The target is an archaeal TfoX family protein, or possibly one domain of it: MADVAELKAALVAALSPLDGITWKRMFGCDAVFYNDMIFALVWKEGRLGLKYTEPEDFAERMAHSGSDRWSPGGRTTKHWILIPSSVAESTSQLSGWASIAHATIL

The starting binder is a nanobody, numbered sequentially along its chain: QVQLVESGGGLVQPGGSLRLSCVASGFTLSRYVMNWFRQAPGKEREFVAGVNLLYNFTYYADSVKGRFTVSRDDAKNTVYLQMNSLKPEDTGVYYCKRYGRRGIPSLWGQGTQVTVSS

Predicted starting complex, target first:
């Protein structure tokens, strides 16, 4: 299990090609925004969260082994996925997963 | 009407090369995210490689990294998958997918067959 600082560094690296990314504290954790729209976060349980608002994209990402619904406080969110650790550990795969999440805000 | 059409598949010996094309019509692809997937008989469709065309960077599944390369030709509205050092495990139908964005749904091509066999 990677700690929060390592996960944040991985997400920073994976997002580095993108312009207009801002970081804010939200939900007690570091979260990523583009045009004031949140799409990523570093969850305090050592997992990265990505937001997929399109039903097909959400289903595609949830089908991967190791994906979990994000359920902060016991309430399952509609569009958030805690991504597989194997994806979070690969800058190449993380960049791809984050690109898809970011595309839905454009 | 919008569509994606894959081509360039075929039968090739292990160690050989193929270049797949994904041609877009009815829209300009240069601002989208595009992934290549493949599906072997009896298996789930799996991610192969992709490109963020807006920010011009590529990404790959570990199983193909170093052997496959994604490139683009904006004048031809086309994304390519160069496949080198092909293995029998690379056999399958290859699909390209344009990911949607606000108000625009995702779009799949119909696929092109790649067979790697001695």
């Amino acid at each position: 299990m990677a700690d929060v600082a390592e996960l944040k560094a991985a997400l920073v690296a994976a997002l580095s090609p993108l312009d207009g990314i801002t970081w804010k504290r939200m939900f007690g954790c570091d979260a990523v925004f583009y045009n004031d729209m949140i799409f990523a976060l570093v969850w305090k349980e050592g997992r990265l969260g990505l937001k997929y608002t399109e039903p097909e994209d959400f289903a595609e990402r949830m089908a991967h082994s190791g994906s979990d619904r994000w359920s902060p406080g016991g309430r399952t969110t509609k569009h958030w996925i805690l991504i597989p650790s194997s994806v979070a550990e690969s800058t190449s795969q993380l960049s791809g997963w984050a690109s898809i999440a970011h595309a839905t805000i454009l | 009407q919008v569509q994606l059409v894959e081509s360039g598949g075929g039968l090739v010996q292990p160690g050989g090369s193929l270049r797949l094309s994904c041609v877009a019509s009815g829209f300009t692809l240069s601002r989208y995210v595009m992934n290549w997937f493949r599906q072997a008989p009896g298996k789930e469709r799996e991610f192969v490689a992709g490109v963020n065309l807006l920010y011009n960077f590529t990404y790959y599944a570990d199983s193909v990294k170093g052997r496959f390369t994604v490139s683009r030709d904006d004048a031809k509205n086309t994304v390519y998958l160069q496949m080198n050092s092909l293995k029998p495990e690379d056999t399958g139908v290859y699909y390209c997918k344009r990911y949607g964005r606000r108000g625009i749904p995702s779009l799949w091509g119909q696929g092109t067959q790649v067979t790697v066999s001695s």

All structures are computed, and every change in binding reflects a model's assessment of the predicted interface rather than a measurement.

## Variant 1: Val33Tyr + Lys97Asn

The starting nanobody is the first template, the design to be mutated and compared against. Its Val33, in CDR1, packs against target Ser99, while Lys97, in CDR3, forms salt bridges with target Glu56, Asp57 and Glu60. Relative to the template, Val33Tyr + Lys97Asn is predicted to bind far worse, and no reliable pose emerges. Asparagine cannot balance the acidic patch and tyrosine may crowd the helix, so either could be responsible.

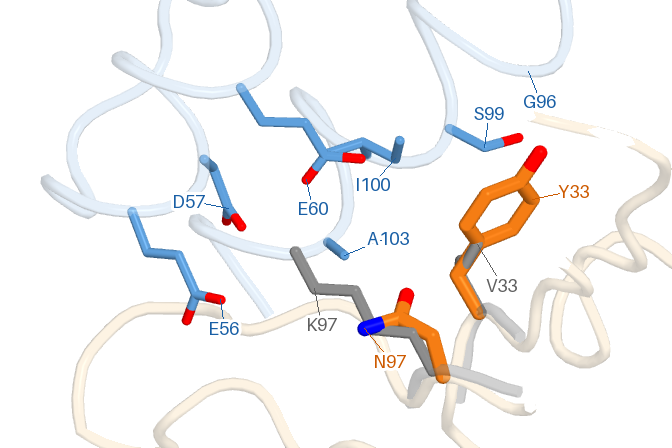
Val33Tyr + Lys97Asn laid onto the template's pose near target Glu56, Asp57, Glu60 and Ser99, with old side chains gray, new ones orange and target residues blue. Throughout, dashed lines are the polar contacts of just the one model drawn; only those that persist from model to model count as bonds in the text.

## Variant 2: Phe57Tyr + Arg102Tyr

Phe57, in CDR2, rests on target Pro17, Leu18 and Ser95, and Arg102, in CDR3, grazes target Thr104 and Leu106. If both become tyrosine, predicted binding is much poorer. The model cannot place this variant with confidence. A hydroxyl at position 57 may sit badly against the nonpolar residues, although the lost arginine could matter as much.

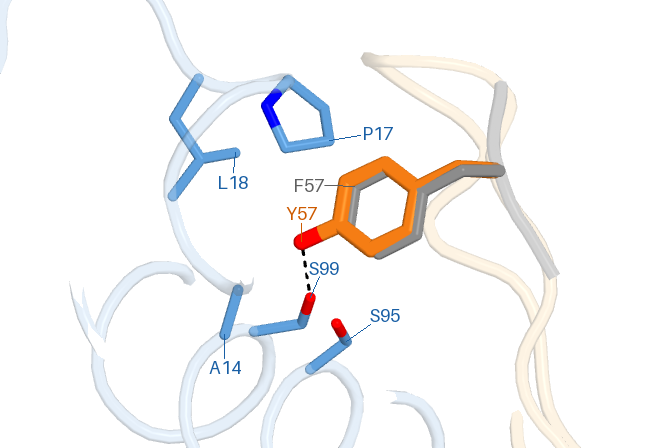
Phe57Tyr beside target Pro17, Leu18 and Ser95.

## Variant 3: Arg102Ile + Ser106His

Arg102 lies at the edge of target Thr104 and Leu106, and CDR3 Ser106 lightly touches target Glu56 and Asp57. There is reason to expect that Arg102Ile + Ser106His weakens binding. Ile102 packs against target Leu106 and makes a backbone hydrogen bond with it, and His106 packs and hydrogen-bonds with target Asp57. Binder Tyr99, however, stops packing on target Glu60, a loss that may outweigh the gains.

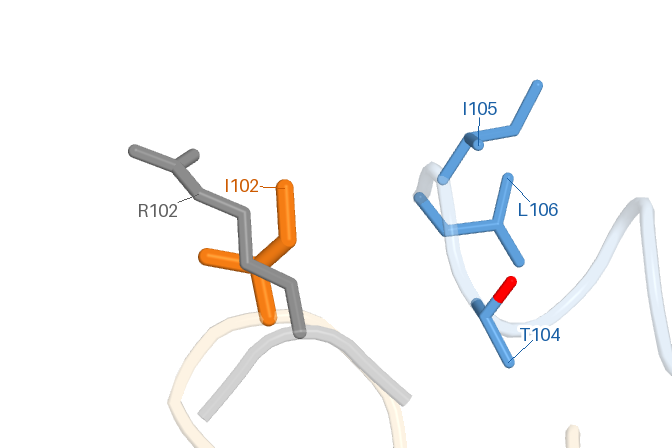
Arg102Ile beside target Thr104, Ile105 and Leu106.

## Variant 4: Tyr59Leu + Arg101Phe

Tyr59, in CDR2, lies against target Ser92 and Gly96, while CDR3 Arg101 skims target Ala103, Thr104 and Leu106. Against the target, Tyr59Leu + Arg101Phe makes for a much worse predicted binder, with no dependable pose. Glycine leaves the helix surface open to a flat ring, and branched leucine may fit it less well. Phe101 also removes a positive charge.

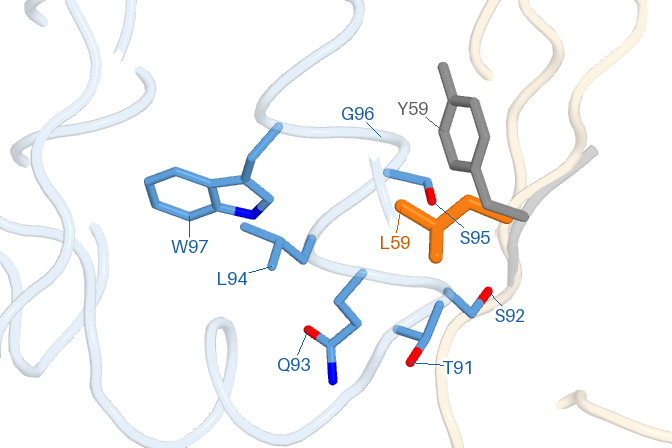
Tyr59Leu laid onto the template's pose near target Ser92, Ser95 and Gly96.

## Variant 5: Val33Asp + Asn52Gly

Both original residues meet target Ser99, Val33 by packing and CDR2 Asn52 through a hydrogen bond. Relative to the template, Val33Asp + Asn52Gly is expected to bind far worse. Its placement is uncertain, but glycine has no side chain to supply the bond, and aspartate would be costly to bury against the helix.

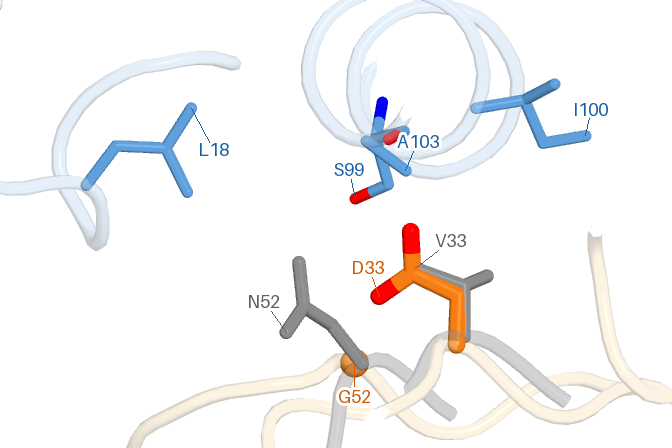
Val33Asp + Asn52Gly laid onto the template's pose near target Ser99, Ile100 and Ala103.

## Variant 6: Val33Ile + Tyr99Val

Val33 contacts target Ser99, while CDR3 Tyr99 covers target Asp57, Glu60 and Ile100 and hydrogen-bonds to Glu60. If Val33Ile + Tyr99Val is made, modelled binding is poorer, and the pose is unresolved. Isoleucine adds little bulk, so the likelier cause is Val99, which lacks tyrosine's reach and hydroxyl.

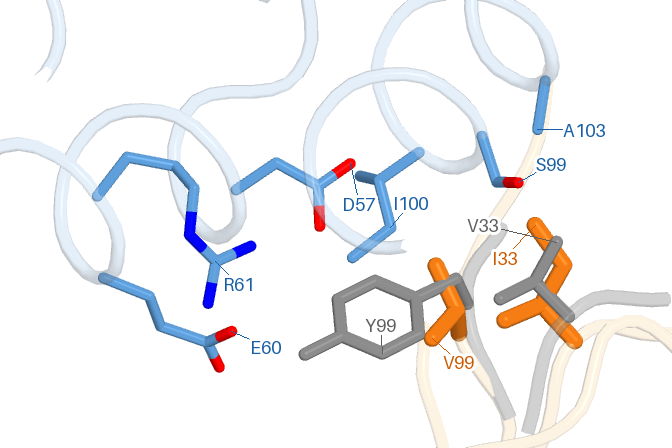
Val33Ile + Tyr99Val near target Asp57, Glu60, Ser99 and Ile100.

## Variant 7: Arg31Ala + Leu54Lys

Arg31, in CDR1, has no lasting contact with the target, and Leu54, in CDR2, only brushes target Leu106. There is reason to expect that Arg31Ala + Leu54Lys strengthens binding. Ala31 remains out of contact and Lys54 just reaches target Tyr34, so the contacts do not explain the gain. Lysine may suit a partly exposed position better than leucine. Both mutations are carried forward in the new template.

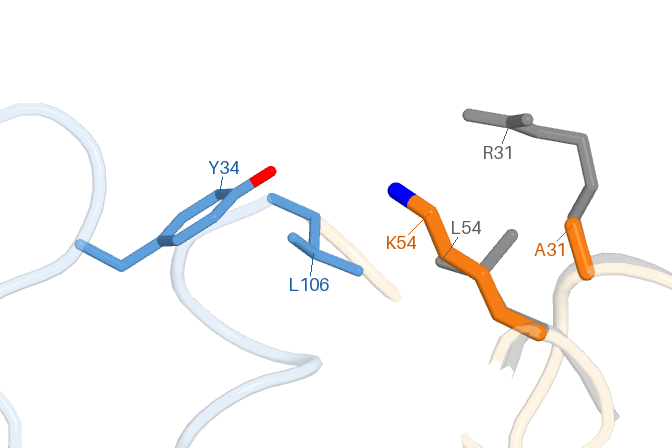
Arg31Ala + Leu54Lys, with target Tyr34 and Leu106.

## Variant 8: Val33Trp + Arg102Gln

Val33 sits against target Ser99, and Arg102 makes glancing contact with target Thr104 and Leu106. Against the target, Val33Trp + Arg102Gln makes for a far worse binder in the prediction. No convincing pose is found. As with tyrosine earlier, a large ring may not fit at position 33, though glutamine also takes a charge from CDR3.

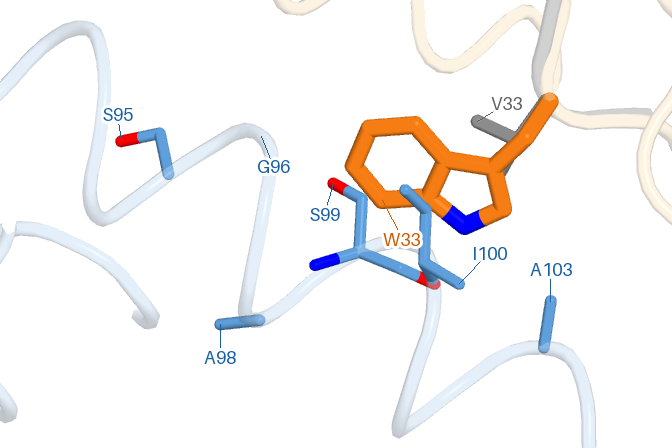
Val33Trp laid onto the template's pose near target Ser99, Ile100 and Ala103.

## Variant 9: Tyr55Pro + Phe57Trp

In the current template, CDR2 Tyr55 packs against target Pro17, Leu18, Asp19 and His102 and hydrogen-bonds to Asp19. Phe57 lies on target Pro17, Leu18 and Ser95. Relative to the template, Tyr55Pro + Phe57Trp is predicted to bind better.

Pro55 makes no persistent contact, but Trp57 spreads across target Leu15, Pro17, Leu18, Ala98, Ser99 and His102, and hydrogen-bonds to Ser95, including its backbone. The pose shifts: binder Val33 moves from target Ser99 to Ala103, and binder Asn52 gains hydrogen bonds to target His102 and the Ser99 backbone. Binder Phe37 loses its packing on target Glu60, and binder Tyr99 its hydrogen bond to it. The larger indole plausibly fills the groove between the target's loop and helix, while proline may make room or stiffen CDR2. Their contributions cannot be separated, and both enter the template.

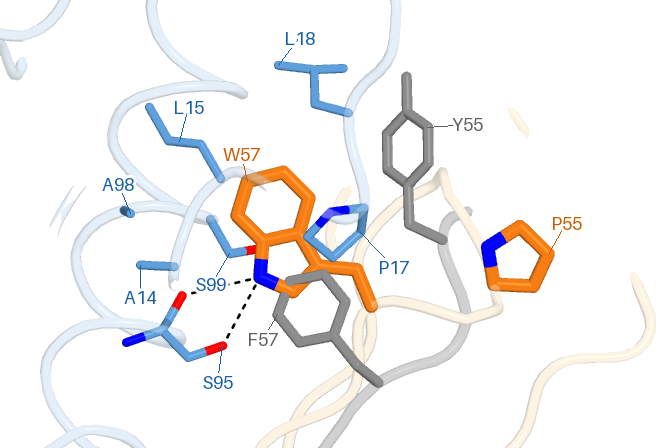
Tyr55Pro + Phe57Trp near target Leu15, Pro17, Leu18, Ser95, Ala98 and Ser99.

## Variant 10: Asn52Arg + Tyr59Lys

Asn52 now hydrogen-bonds to target Ser99 and His102, while Tyr59 packs along target Ser95, Gly96 and Ser99 and hydrogen-bonds to Ser99. If Asn52Arg + Tyr59Lys is made, binding is expected to be much poorer. The model settles on no clear arrangement. Long, charged side chains probably suit this close, largely uncharged surface poorly.

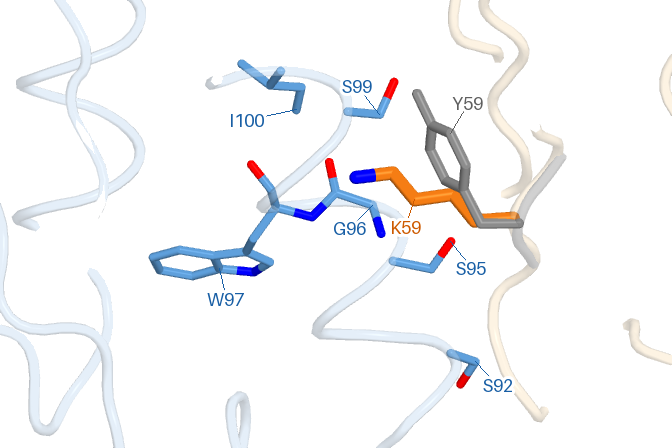
Tyr59Lys laid onto the template's pose near target Ser95, Gly96 and Ser99.

## Variant 11: Tyr59Glu + Ser106Gly

Tyr59 covers the target helix around Gly96, and Ser106 now hydrogen-bonds to target Asp57. There is reason to expect that Tyr59Glu + Ser106Gly makes binding far weaker, and no trustworthy pose results. Glutamate gives up the ring, as leucine and lysine did, which suggests that shape matters more here than the sign of the charge. Glycine also forfeits the serine hydroxyl.

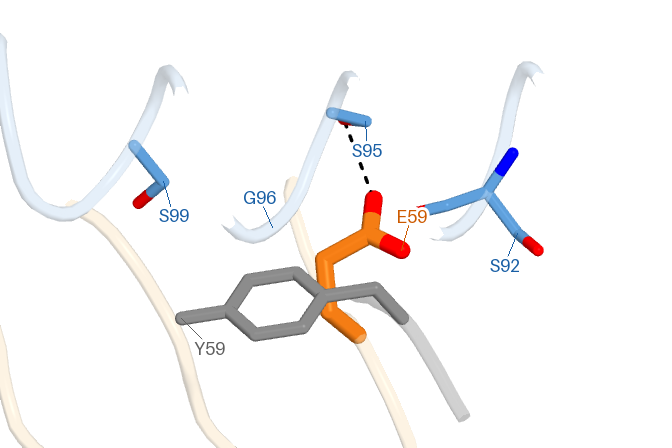
Tyr59Glu near target Ser92, Ser95, Gly96 and Ser99.

## Variant 12: Trp57Thr + Ile104His

Trp57 occupies the groove between target Leu18 and Ser95, whereas CDR3 Ile104 scarcely reaches target Glu54. Against the target, Trp57Thr + Ile104His makes for a much worse modelled binder. The complex is poorly defined. Threonine would leave most of the groove empty, a likelier explanation than the peripheral histidine.

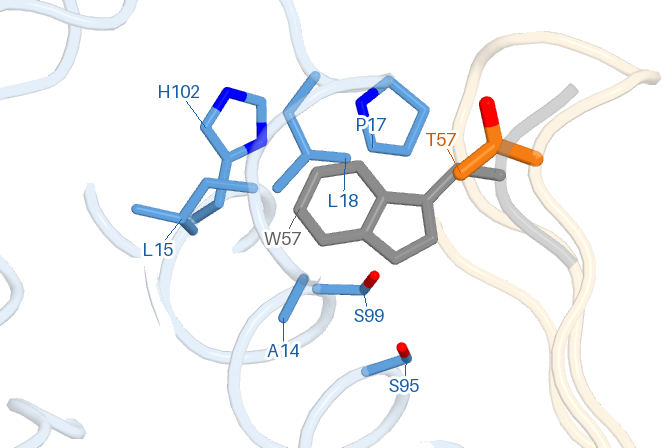
Trp57Thr near target Leu15, Pro17, Leu18, Ser95 and His102.

## Variant 13: Tyr59Phe + Tyr99Glu

Tyr59 packs and hydrogen-bonds at target Ser99, and binder Tyr99 rests on target Asp57 and Ile100. Relative to the template, Tyr59Phe + Tyr99Glu is predicted to bind far worse, with no secure placement. Phenylalanine keeps the ring but drops the hydroxyl. Because Glu99 would bring a negative charge toward the acidic patch, the result does not establish that this hydroxyl is needed.

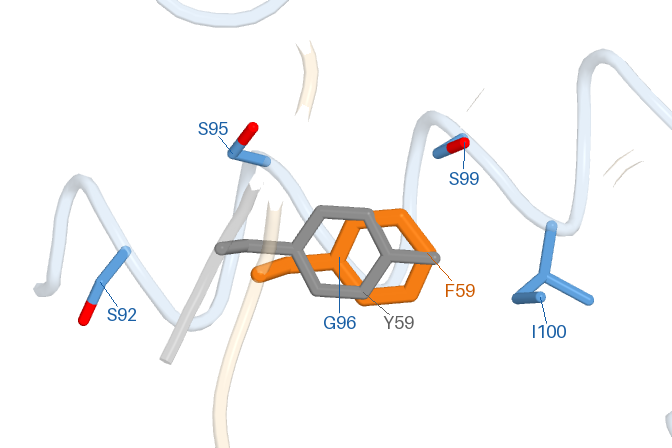
Tyr59Phe near target Ser95, Gly96 and Ser99.

## Variant 14: Gly100Trp + Arg102Met

Gly100, in CDR3, lightly contacts target Asp57 and Ala103, and Arg102 now hydrogen-bonds to the backbone of target Leu106. If Gly100Trp + Arg102Met is made, computed binding is much poorer. Trp100 packs against target Glu54 and Thr104, but Met102 only grazes Leu106. Binder Lys97 loses its salt bridges to target Asp57 and Glu60, and binder Ser106 its bond to Asp57. The added bulk may pry CDR3 from the acidic patch.

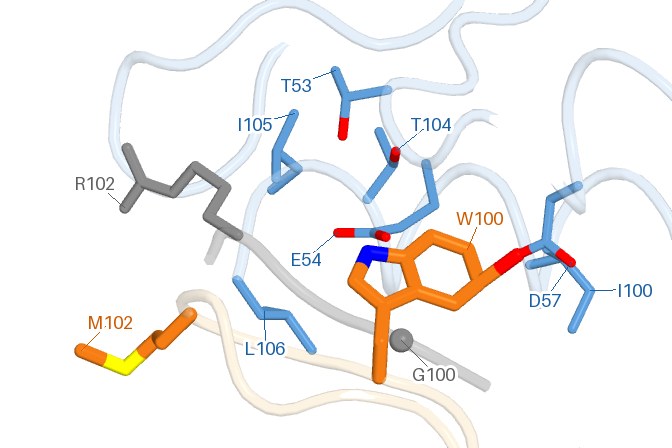
Gly100Trp + Arg102Met near target Glu54, Asp57, Thr104 and Leu106.

## Variant 15: Tyr99Trp + Arg101Lys

Tyr99 lies on target Asp57 and Ile100, and Arg101 now packs against target Leu106. There is reason to expect that Tyr99Trp + Arg101Lys greatly weakens binding. The model offers no firm pose, although aromatic character and charge are both preserved. The indole may be too wide, or lysine may not reproduce arginine's packing.

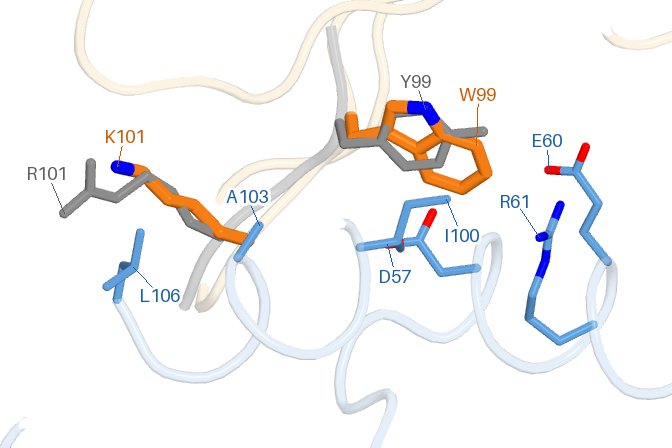
Tyr99Trp + Arg101Lys near target Asp57, Ile100 and Leu106.

## Variant 16: Tyr59Ser + Ser106Ala

Tyr59 spans target Ser95, Gly96 and Ser99, while Ser106 hydrogen-bonds to target Asp57. Against the target, Tyr59Ser + Ser106Ala makes for a far worse predicted binder, whose position is undetermined. Ser59 retains a hydroxyl but is probably too short to replace tyrosine, and Ala106 cannot make the side-chain bond.

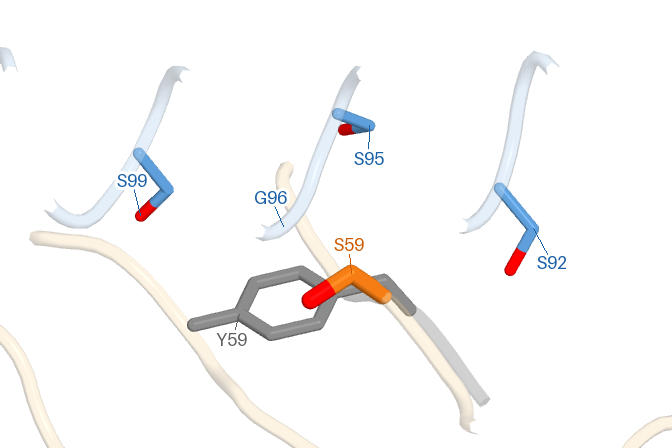
Tyr59Ser near target Ser95, Gly96 and Ser99.

## Variant 17: Asn52His + Gly100Met

Asn52 bonds to target Ser99 and His102, and Gly100 sits just within reach of target Asp57 and Ala103. Relative to the template, Asn52His + Gly100Met is expected to bind much worse. No reliable complex is obtained. Histidine may miss the geometry of asparagine's compact amide, and methionine, like tryptophan before it, may crowd position 100.

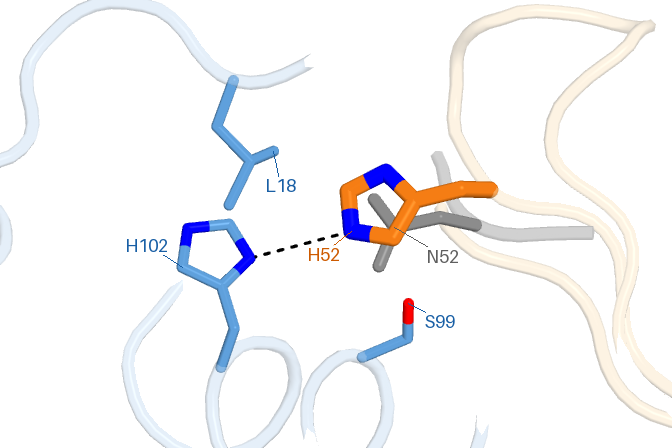
Asn52His near target Leu18, Ser99 and His102.

## Variant 18: Tyr99Ser + Ser106Tyr

Both residues meet target Asp57, Ser106 through a hydrogen bond and Tyr99 through packing that extends to target Ile100. If Tyr99Ser + Ser106Tyr is made, predicted binding is far poorer. Binder Ser99 hardly reaches target Ile100, and Tyr106 packs on target Glu56. Binder Asn52 gains packing on target Ser99, but Lys97 loses its salt bridges to target Asp57 and Glu60, and Trp57 a hydrogen bond to target Ser95. Moving the ring within CDR3 appears to unsettle both loops.

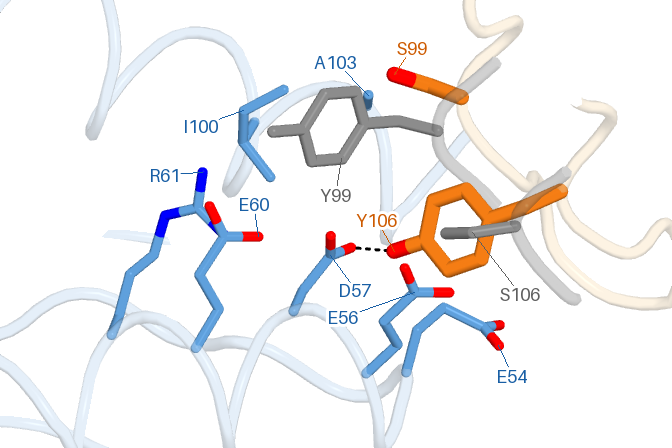
Tyr99Ser + Ser106Tyr near target Glu56, Asp57, Glu60 and Ile100.

## The resulting design and what the target favors

The best design is variant 9, which carries Arg31Ala + Leu54Lys + Tyr55Pro + Phe57Trp. It is predicted to bind far better than the start, with moderate confidence in its interface.

Its sequence is: QVQLVESGGGLVQPGGSLRLSCVASGFTLSAYVMNWFRQAPGKEREFVAGVNLKPNWTYYADSVKGRFTVSRDDAKNTVYLQMNSLKPEDTGVYYCKRYGRRGIPSLWGQGTQVTVSS

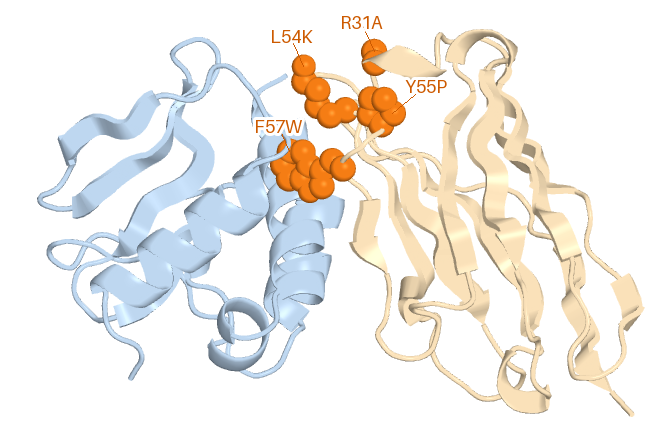
The final complex, with the target pale blue, the binder pale orange and side chains that differ from the start as orange spheres.

Because every variant pairs mutations, preferences at single positions remain inferences. In CDR2, the predictions favor tryptophan at 57 to fill the groove beside target Pro17, Leu18 and Ser95, here accompanied by Pro55 and Lys54. They also favor asparagine at 52 for hydrogen bonds to target Ser99 and His102, and tyrosine at 59 to lie over target Gly96. Nearby, a small nonpolar residue such as valine suits binder position 33.

At the target's acidic patch, the predictions favor binder Lys97 pairing with Asp57 and Glu60, supported by binder Tyr99, the hydroxyl of binder Ser106 and a hydrogen bond from framework Trp108 to target Glu56. Binder Arg101 and Arg102 appear suited to the terminal target Leu106. The predictions disfavor bulk at binder positions 33 and 100, charge at 52 and 59, small residues at 57 and 99, and new CDR3 contacts that come at the cost of the Lys97 salt bridges.